# Mutating a minibinder against a YlxR family protein

The binder covers a largely helical surface of a YlxR family protein from Bacillota, where exposed hydrophobic side chains lie among charged ones.

Target sequence: MKRNKVPMRRCIGCMQSKPKRDLIRVVATPEGDIALDPGGKMNGRGAYVCPDPACLAKAQKKDAFSRSLNKPISEEEFKAVEAHVLEWLRENDIRTNQ

Starting binder, 92 residues: SDPRRLFRIVAEIAETYFLLREGRLSRRYERRMRELFARFERAAPEVMEAIRRRRGRGRRRRERRVRSAIRWFRYYRDRYERLLRRRRRLRQ

Co-folded model of the target and the binder:
């Protein structure tokens, strides 16, 4: 018999604890690149943010992402986060079709 | 009556915005964006009203999803408008 607690992480935008699967993870790879990590399996320091524009905007502020990822976030690197948001929007459309 | 309709439109808006931001400036994509905005603006109140008329479980969840879609719509509309202002200054 298996009892699972849902893994929880804190959104760096709103600072609320949410189920990990409901958040977008962003990781700085060992090579220093910013990568999307939807599976949570990539090596590196990670930060989590709600797929909500208010949280994304708050997290876009230099200090929130910089401290969590221990590196500055450029405009180009933030575009990678936005690409993950697009994937989430598409998956939300598919997965929530009930 | 389904928030999925709104999220589909938002996904098209987001994709079109990324194409325009990558420097694919064309009147076709700008026209497409305006058409998508109008489509969303017509659809959102229709979907919300239909959800509110329907009784049953999940009504509040569906309402929250409509509000989420509206927040994403406003986000990309604002980003697109800023992109246009920046491009006009550089072209002027």
């Amino acid at each position: 018999m298996k009892r699972n607690k849902v893994p929880m992480r804190r959104c760096i935008g709103c600072m609320q604890s949410k189920p990990k699967r409901d958040l977008i993870r962003v990781v700085a790879t060992p090579e220093g690149d910013i990568a999307l990590d939807p599976g949570g399996k990539m090596n590196g320091r990670g930060a989590y943010v709600c797929p909500d524009p208010a949280c994304l905007a708050k997290a876009q502020k230099k200090d929130a992402f910089s401290r969590s990822l221990n590196k500055p976030i450029s405009e180009e690197e933030f575009k990678a986060v936005e690409a993950h948001v697009l994937e989430w929007l598409r998956e939300n459309d598919i997965r929530t079709n009930q | 009556s389904d928030p999925r309709r709104l999220f589909r439109i938002v996904a098209e808006i987001a994709e079109t915005y990324f194409l325009l931001r990558e420097g694919r400036l064309s009147r076709r994509y700008e026209r497409r964006m305006r058409e998508l905005f109008a489509r969303f603006e017509r659809a959102a109140p229709e979907v919300m009203e239909a959800i509110r008329r329907r009784r049953g479980r999940g009504r509040r969840r569906r309402e929250r999803r409509v509000r989420s879609a509206i927040r994403w719509f406003r986000y990309y509309r604002d980003r697109y408008e800023r992109l246009l202002r920046r491009r006009r200054r550089l072209r002027q």

One part of this surface surrounds target P51, D52 and P53. The other runs along the helical stretch carrying target K79, E82, L86, L89 and R90, and into the loop beyond. The binder faces them with its helices 1 and 3.

Structures and the effects of mutations are all inferred by computation, not measured. Each variant is compared with the parent, the best design so far, and every mutation is in the binder.

## Helix 1 along the target's leucines

Here F18H, in helix 1, raises predicted binding by a large margin. F18 packs against target E82 and L86, whereas H18 lies against target K79, and the binder shifts its pose. Binder F7 and R8 now reach target R90, and binder V10 meets target L86. Binder E15 loses its salt bridge to target R90, and binder R21 moves away from the like charge of target K79.

A smaller, polar ring plausibly suits this charged neighborhood better than phenylalanine, though the gain may also come from the repositioning as a whole. F18H is carried forward into the new parent.

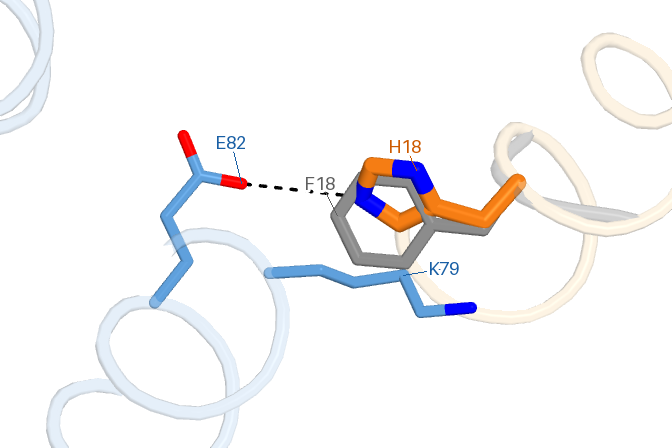
F18H near target K79 and E82, with the old binder laid onto the new pose, the old side chain in gray, the new one in orange and target residues in blue. These views use one predicted model apiece and draw its polar contacts as dashes; the description keeps to bonds found in a majority of the models.

The V10P variant is predicted to bind far more weakly than the parent. V10 rests against target L86, but with proline the complex has no reliable placement. Proline lacks the backbone NH that helical hydrogen bonding needs, so it probably distorts helix 1 where it meets the target.

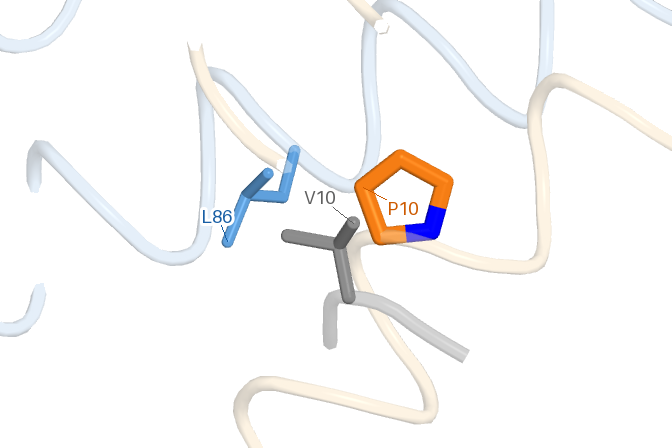
V10P beside target L86.

With F7E, the design is a much weaker predicted binder than the parent. F7, in helix 1, lies against target L89 and R90, and the glutamate variant cannot be docked with any certainty. A nearby arginine might seem to invite an acid, but putting a charge against leucine probably costs more than any pairing could return.

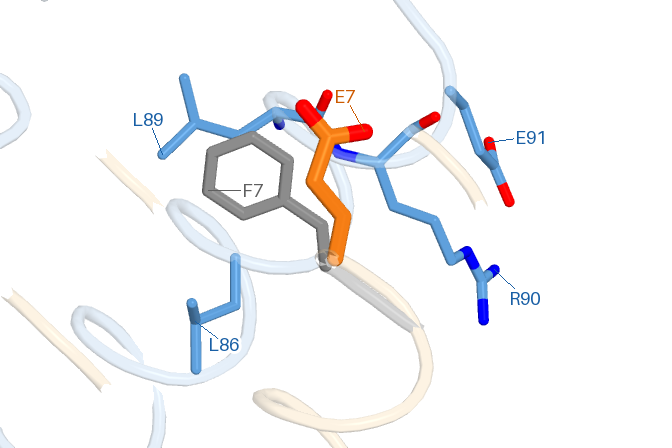
F7E near target L86, L89, R90 and E91, with the variant laid onto the parent's pose.

At the same position, F7M lowers predicted binding. Methionine touches target L89 and R90 just as phenylalanine does, so the contacts alone do not explain the drop. A flexible chain may cover this patch less well than a broad, rigid ring.

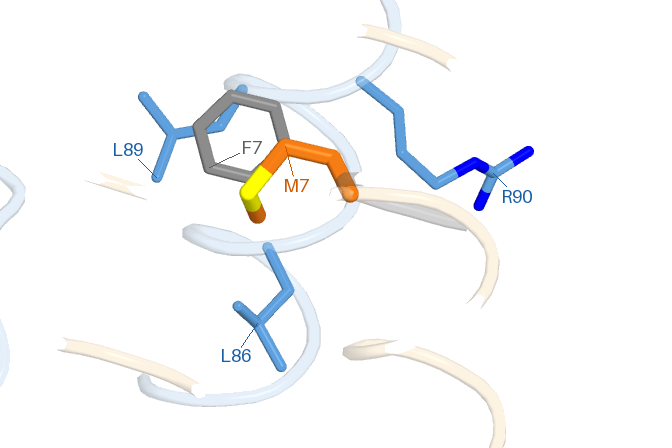
F7M beside target L86, L89 and R90.

For V10W, modelled binding falls far below the parent's. Valine's contact with target L86 gives way to a complex with no dependable arrangement. Tryptophan is hydrophobic too, but probably too bulky for the space. Together with V10P, this suggests that the position needs a compact side chain on an intact helix.

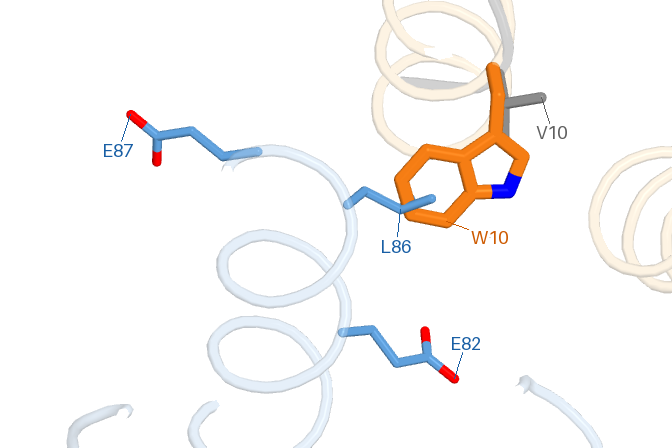
V10W near target E82, L86 and E87, with the variant laid onto the parent's pose.

## The edge near target K79

The E22L variant is about equal to the parent in predicted binding. E22, farther along helix 1, forms a salt bridge with target K79, while leucine makes no lasting contact with the target. Binder R21 also comes close to the like charge of that lysine. The bridge seems to add little, as is common for ion pairs exposed to water.

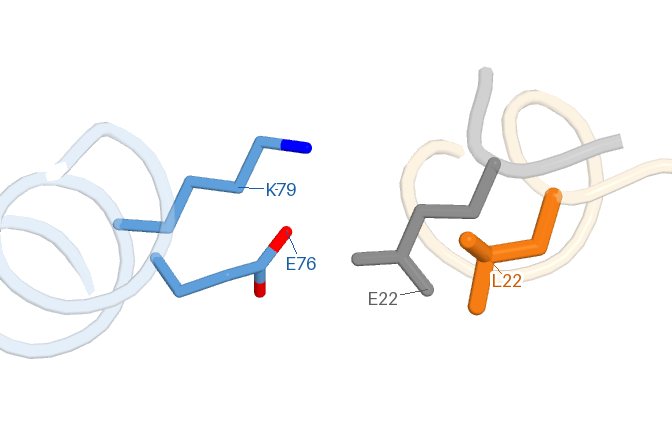
E22L near target E76 and K79.

E22S keeps predicted binding about steady. Serine also gives up the bridge to target K79 and finds no stable partner. Elsewhere, binder R61 packs against target D93 and takes over the salt bridge from binder R65, while binder R64 approaches the like charge of target R95. Neither a hydrophobic nor a small polar replacement makes much difference, and the parent keeps E22.

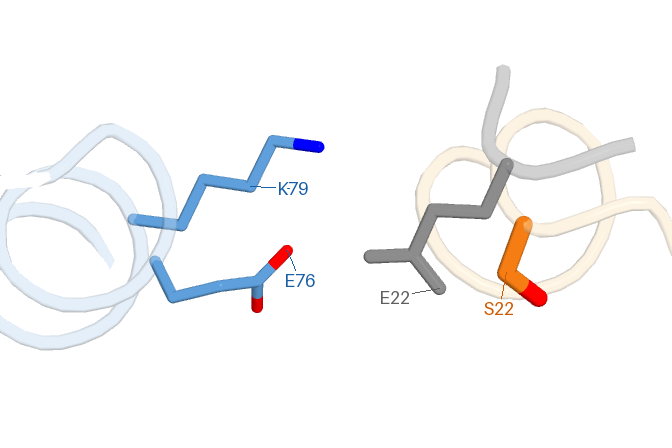
E22S near target E76 and K79.

## Helix 3, from target P53 to the tail

The Y75I variant is expected to bind less strongly than the parent. Y75, in helix 3, packs against target P53 and hydrogen-bonds to target E82. Isoleucine retains only the proline contact, and binder W72 loses its hydrogen bond to the backbone of target P51. Ring and hydroxyl disappear together, so this variant alone cannot say which matters.

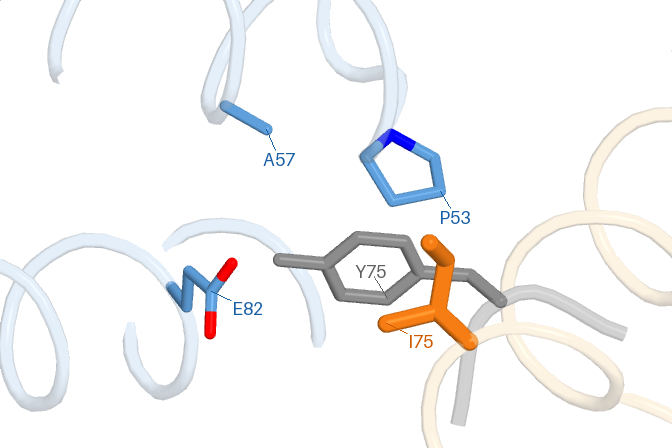
Y75I near target P53, A57 and E82.

W72I makes a far weaker predicted binder than the parent. W72 reaches from helix 3 to target D52, P53, L56, V85, L86 and L89, and hydrogen-bonds to the backbone of target P51. With isoleucine, no convincing complex emerges. The smaller side chain presumably cannot span both parts of the site, and it has no counterpart to the indole NH as a hydrogen-bond donor.

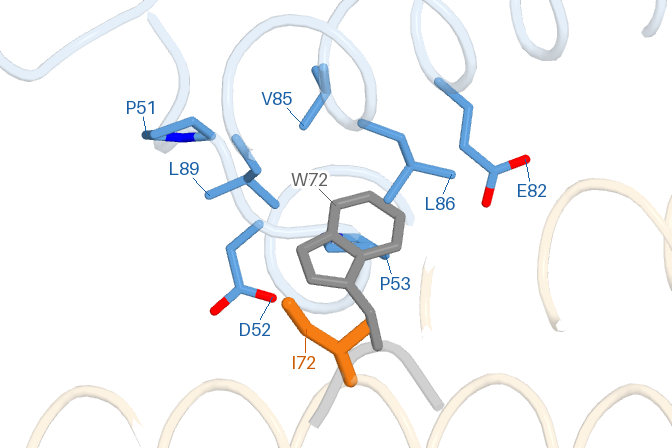
W72I among target P51, D52, P53, E82, V85, L86 and L89.

Here R64Y leaves predicted binding essentially unchanged. R64, earlier in helix 3, only grazes N97 and Q98 at the end of the target chain, and tyrosine holds no persistent contact. There seems to be little to lose at this fringe, and the ring finds nothing to settle on. R64 stays.

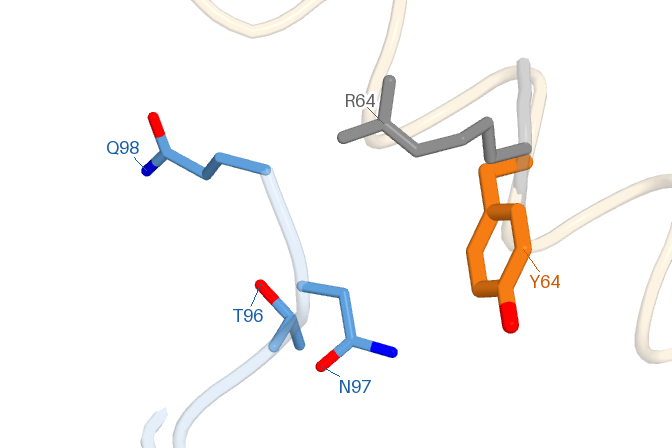
R64Y near target T96, N97 and Q98.

## Across both binder helices

Back in helix 1, the F7V variant binds less strongly than the parent in the prediction. Valine still touches target L89 and R90, so the loss is not a matter of missing partners. Like methionine, it preserves the hydrophobic character and does less harm than glutamate. Both results suggest that the size or flat face of phenylalanine contributes something more.

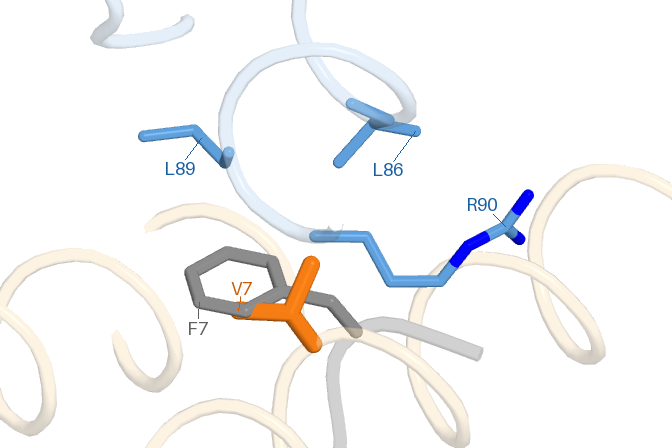
F7V beside target L86, L89 and R90.

The Y75F variant is a stronger predicted binder than the parent. Removing the hydroxyl ends the hydrogen bond to target E82, but the ring stays on target P53 and now reaches target A54. Binder R61 gains contact with target D93, and binder R65 trades its salt bridge to that aspartate for a hydrogen bond to the backbone of target R90.

The hydroxyl therefore appears dispensable, and the loss with Y75I more likely reflects the missing ring. Aromatic faces often stack well on proline. Y75F joins F18H in the new parent.

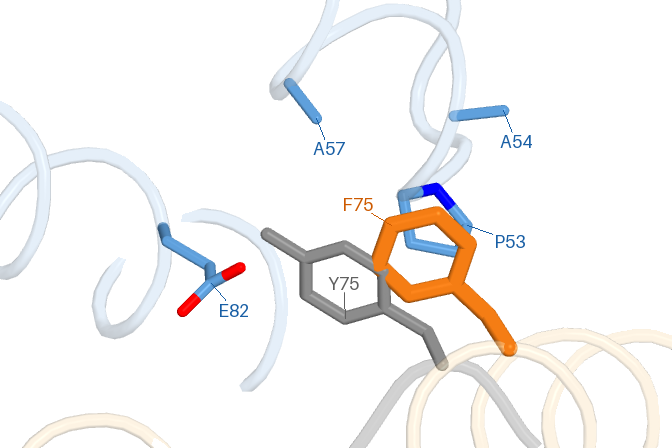
Y75F near target P53, A54, A57 and E82.

A11E sharply lowers predicted binding. A11, in helix 1, just brushes target L86, yet the glutamate variant has no well-defined binding pose. A longer, charged side chain would probably crowd the leucine and approach the acidic target residues E82 and E87. A light contact can evidently mark a tight space.

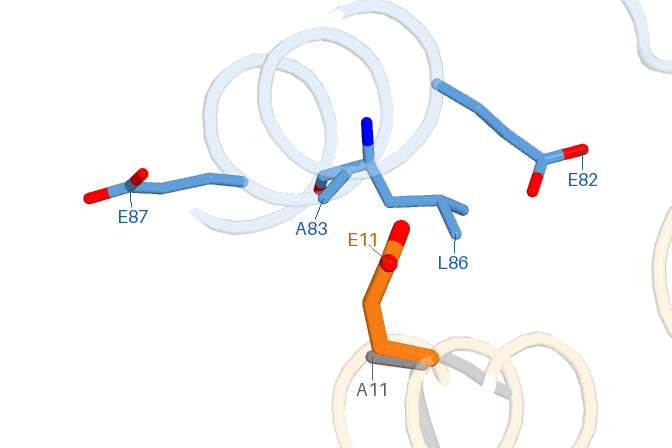
A11E near target E82, A83, L86 and E87, with the variant laid onto the parent's pose.

The R61H variant is computed to bind about as strongly as the parent. R61, in helix 3, lies against target D93, while histidine touches target T96 instead. As at binder position 64, contacts with the target's tail seem to carry little weight. The parent keeps R61.

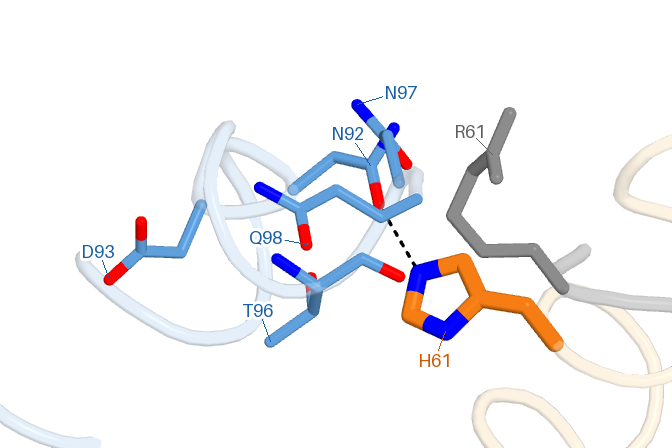
R61H near target N92, D93, T96, N97 and Q98.

## Over target D52, P53 and A54

With F75L, the design is a far weaker predicted binder than the parent. Phenylalanine covers target P53 and A54, but leucine scarcely reaches the proline, and the binder moves. Binder H18 loses its packing against target K79 and a hydrogen bond it makes to target E82 in the parent. Binder R4 slides from target R90 to D93, binder R65 pairs with that aspartate again, and binder R21 nears the like charge of target K79.

Both aliphatic replacements at binder position 75 fare worse than the rings they replace. This suggests that the flat aromatic face helps hold the whole binder in place.

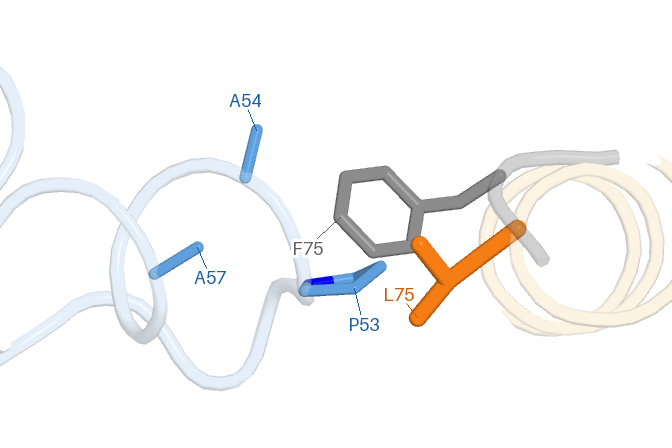
F75L near target P53, A54 and A57.

Here R71Y causes a large drop in predicted binding. R71, in helix 3, forms a salt bridge with target D52, while tyrosine packs against target D52, P53 and A54. The broader contact apparently cannot make up for the lost charge pairing. Unlike the bridge from binder E22, this one sits beside the aromatic core of the interface, which may be why it matters.

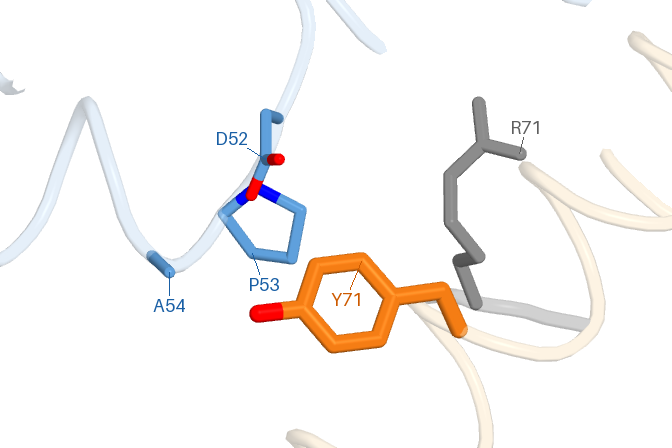
R71Y beside target D52, P53 and A54.

## What this target wants from a binder

The best design carries F18H and Y75F. Its interface is modelled with confidence, and its predicted binding is far stronger than that of the starting binder.

Final sequence: SDPRRLFRIVAEIAETYHLLREGRLSRRYERRMRELFARFERAAPEVMEAIRRRRGRGRRRRERRVRSAIRWFRFYRDRYERLLRRRRRLRQ

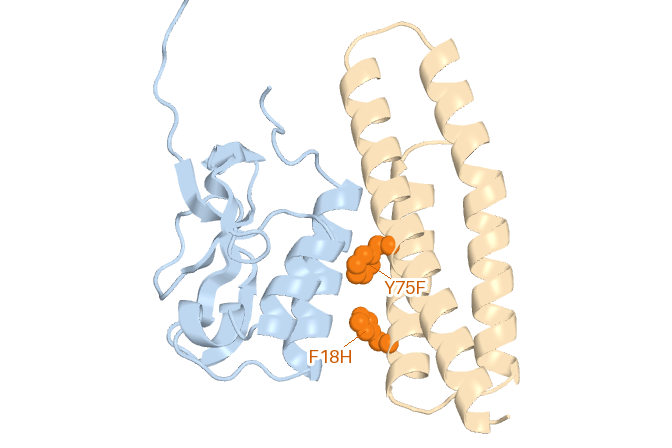
The whole final complex, with the target in pale blue, the binder in pale orange and the side chains that differ from the start as orange spheres.

On binder helix 3, the predictions favor tryptophan at position 72, spanning the hydrophobic surface from target P53 to L89 and hydrogen-bonding to the backbone of target P51. Beside it, they favor phenylalanine at 75 over target P53 and A54, and arginine at 71 to pair with target D52.

On binder helix 1, they favor phenylalanine at 7 against target L89 and R90, compact valine and alanine at 10 and 11 next to target L86, and histidine at 18 between target K79 and E82. Binder positions 22, 61 and 64 tolerate the replacements tried, with no predicted gain.

The predictions argue against aliphatic substitutes for the rings at binder positions 7, 72 and 75, acids at 7 or 11, proline or great bulk at 10, and trading the salt bridge at 71 for aromatic packing.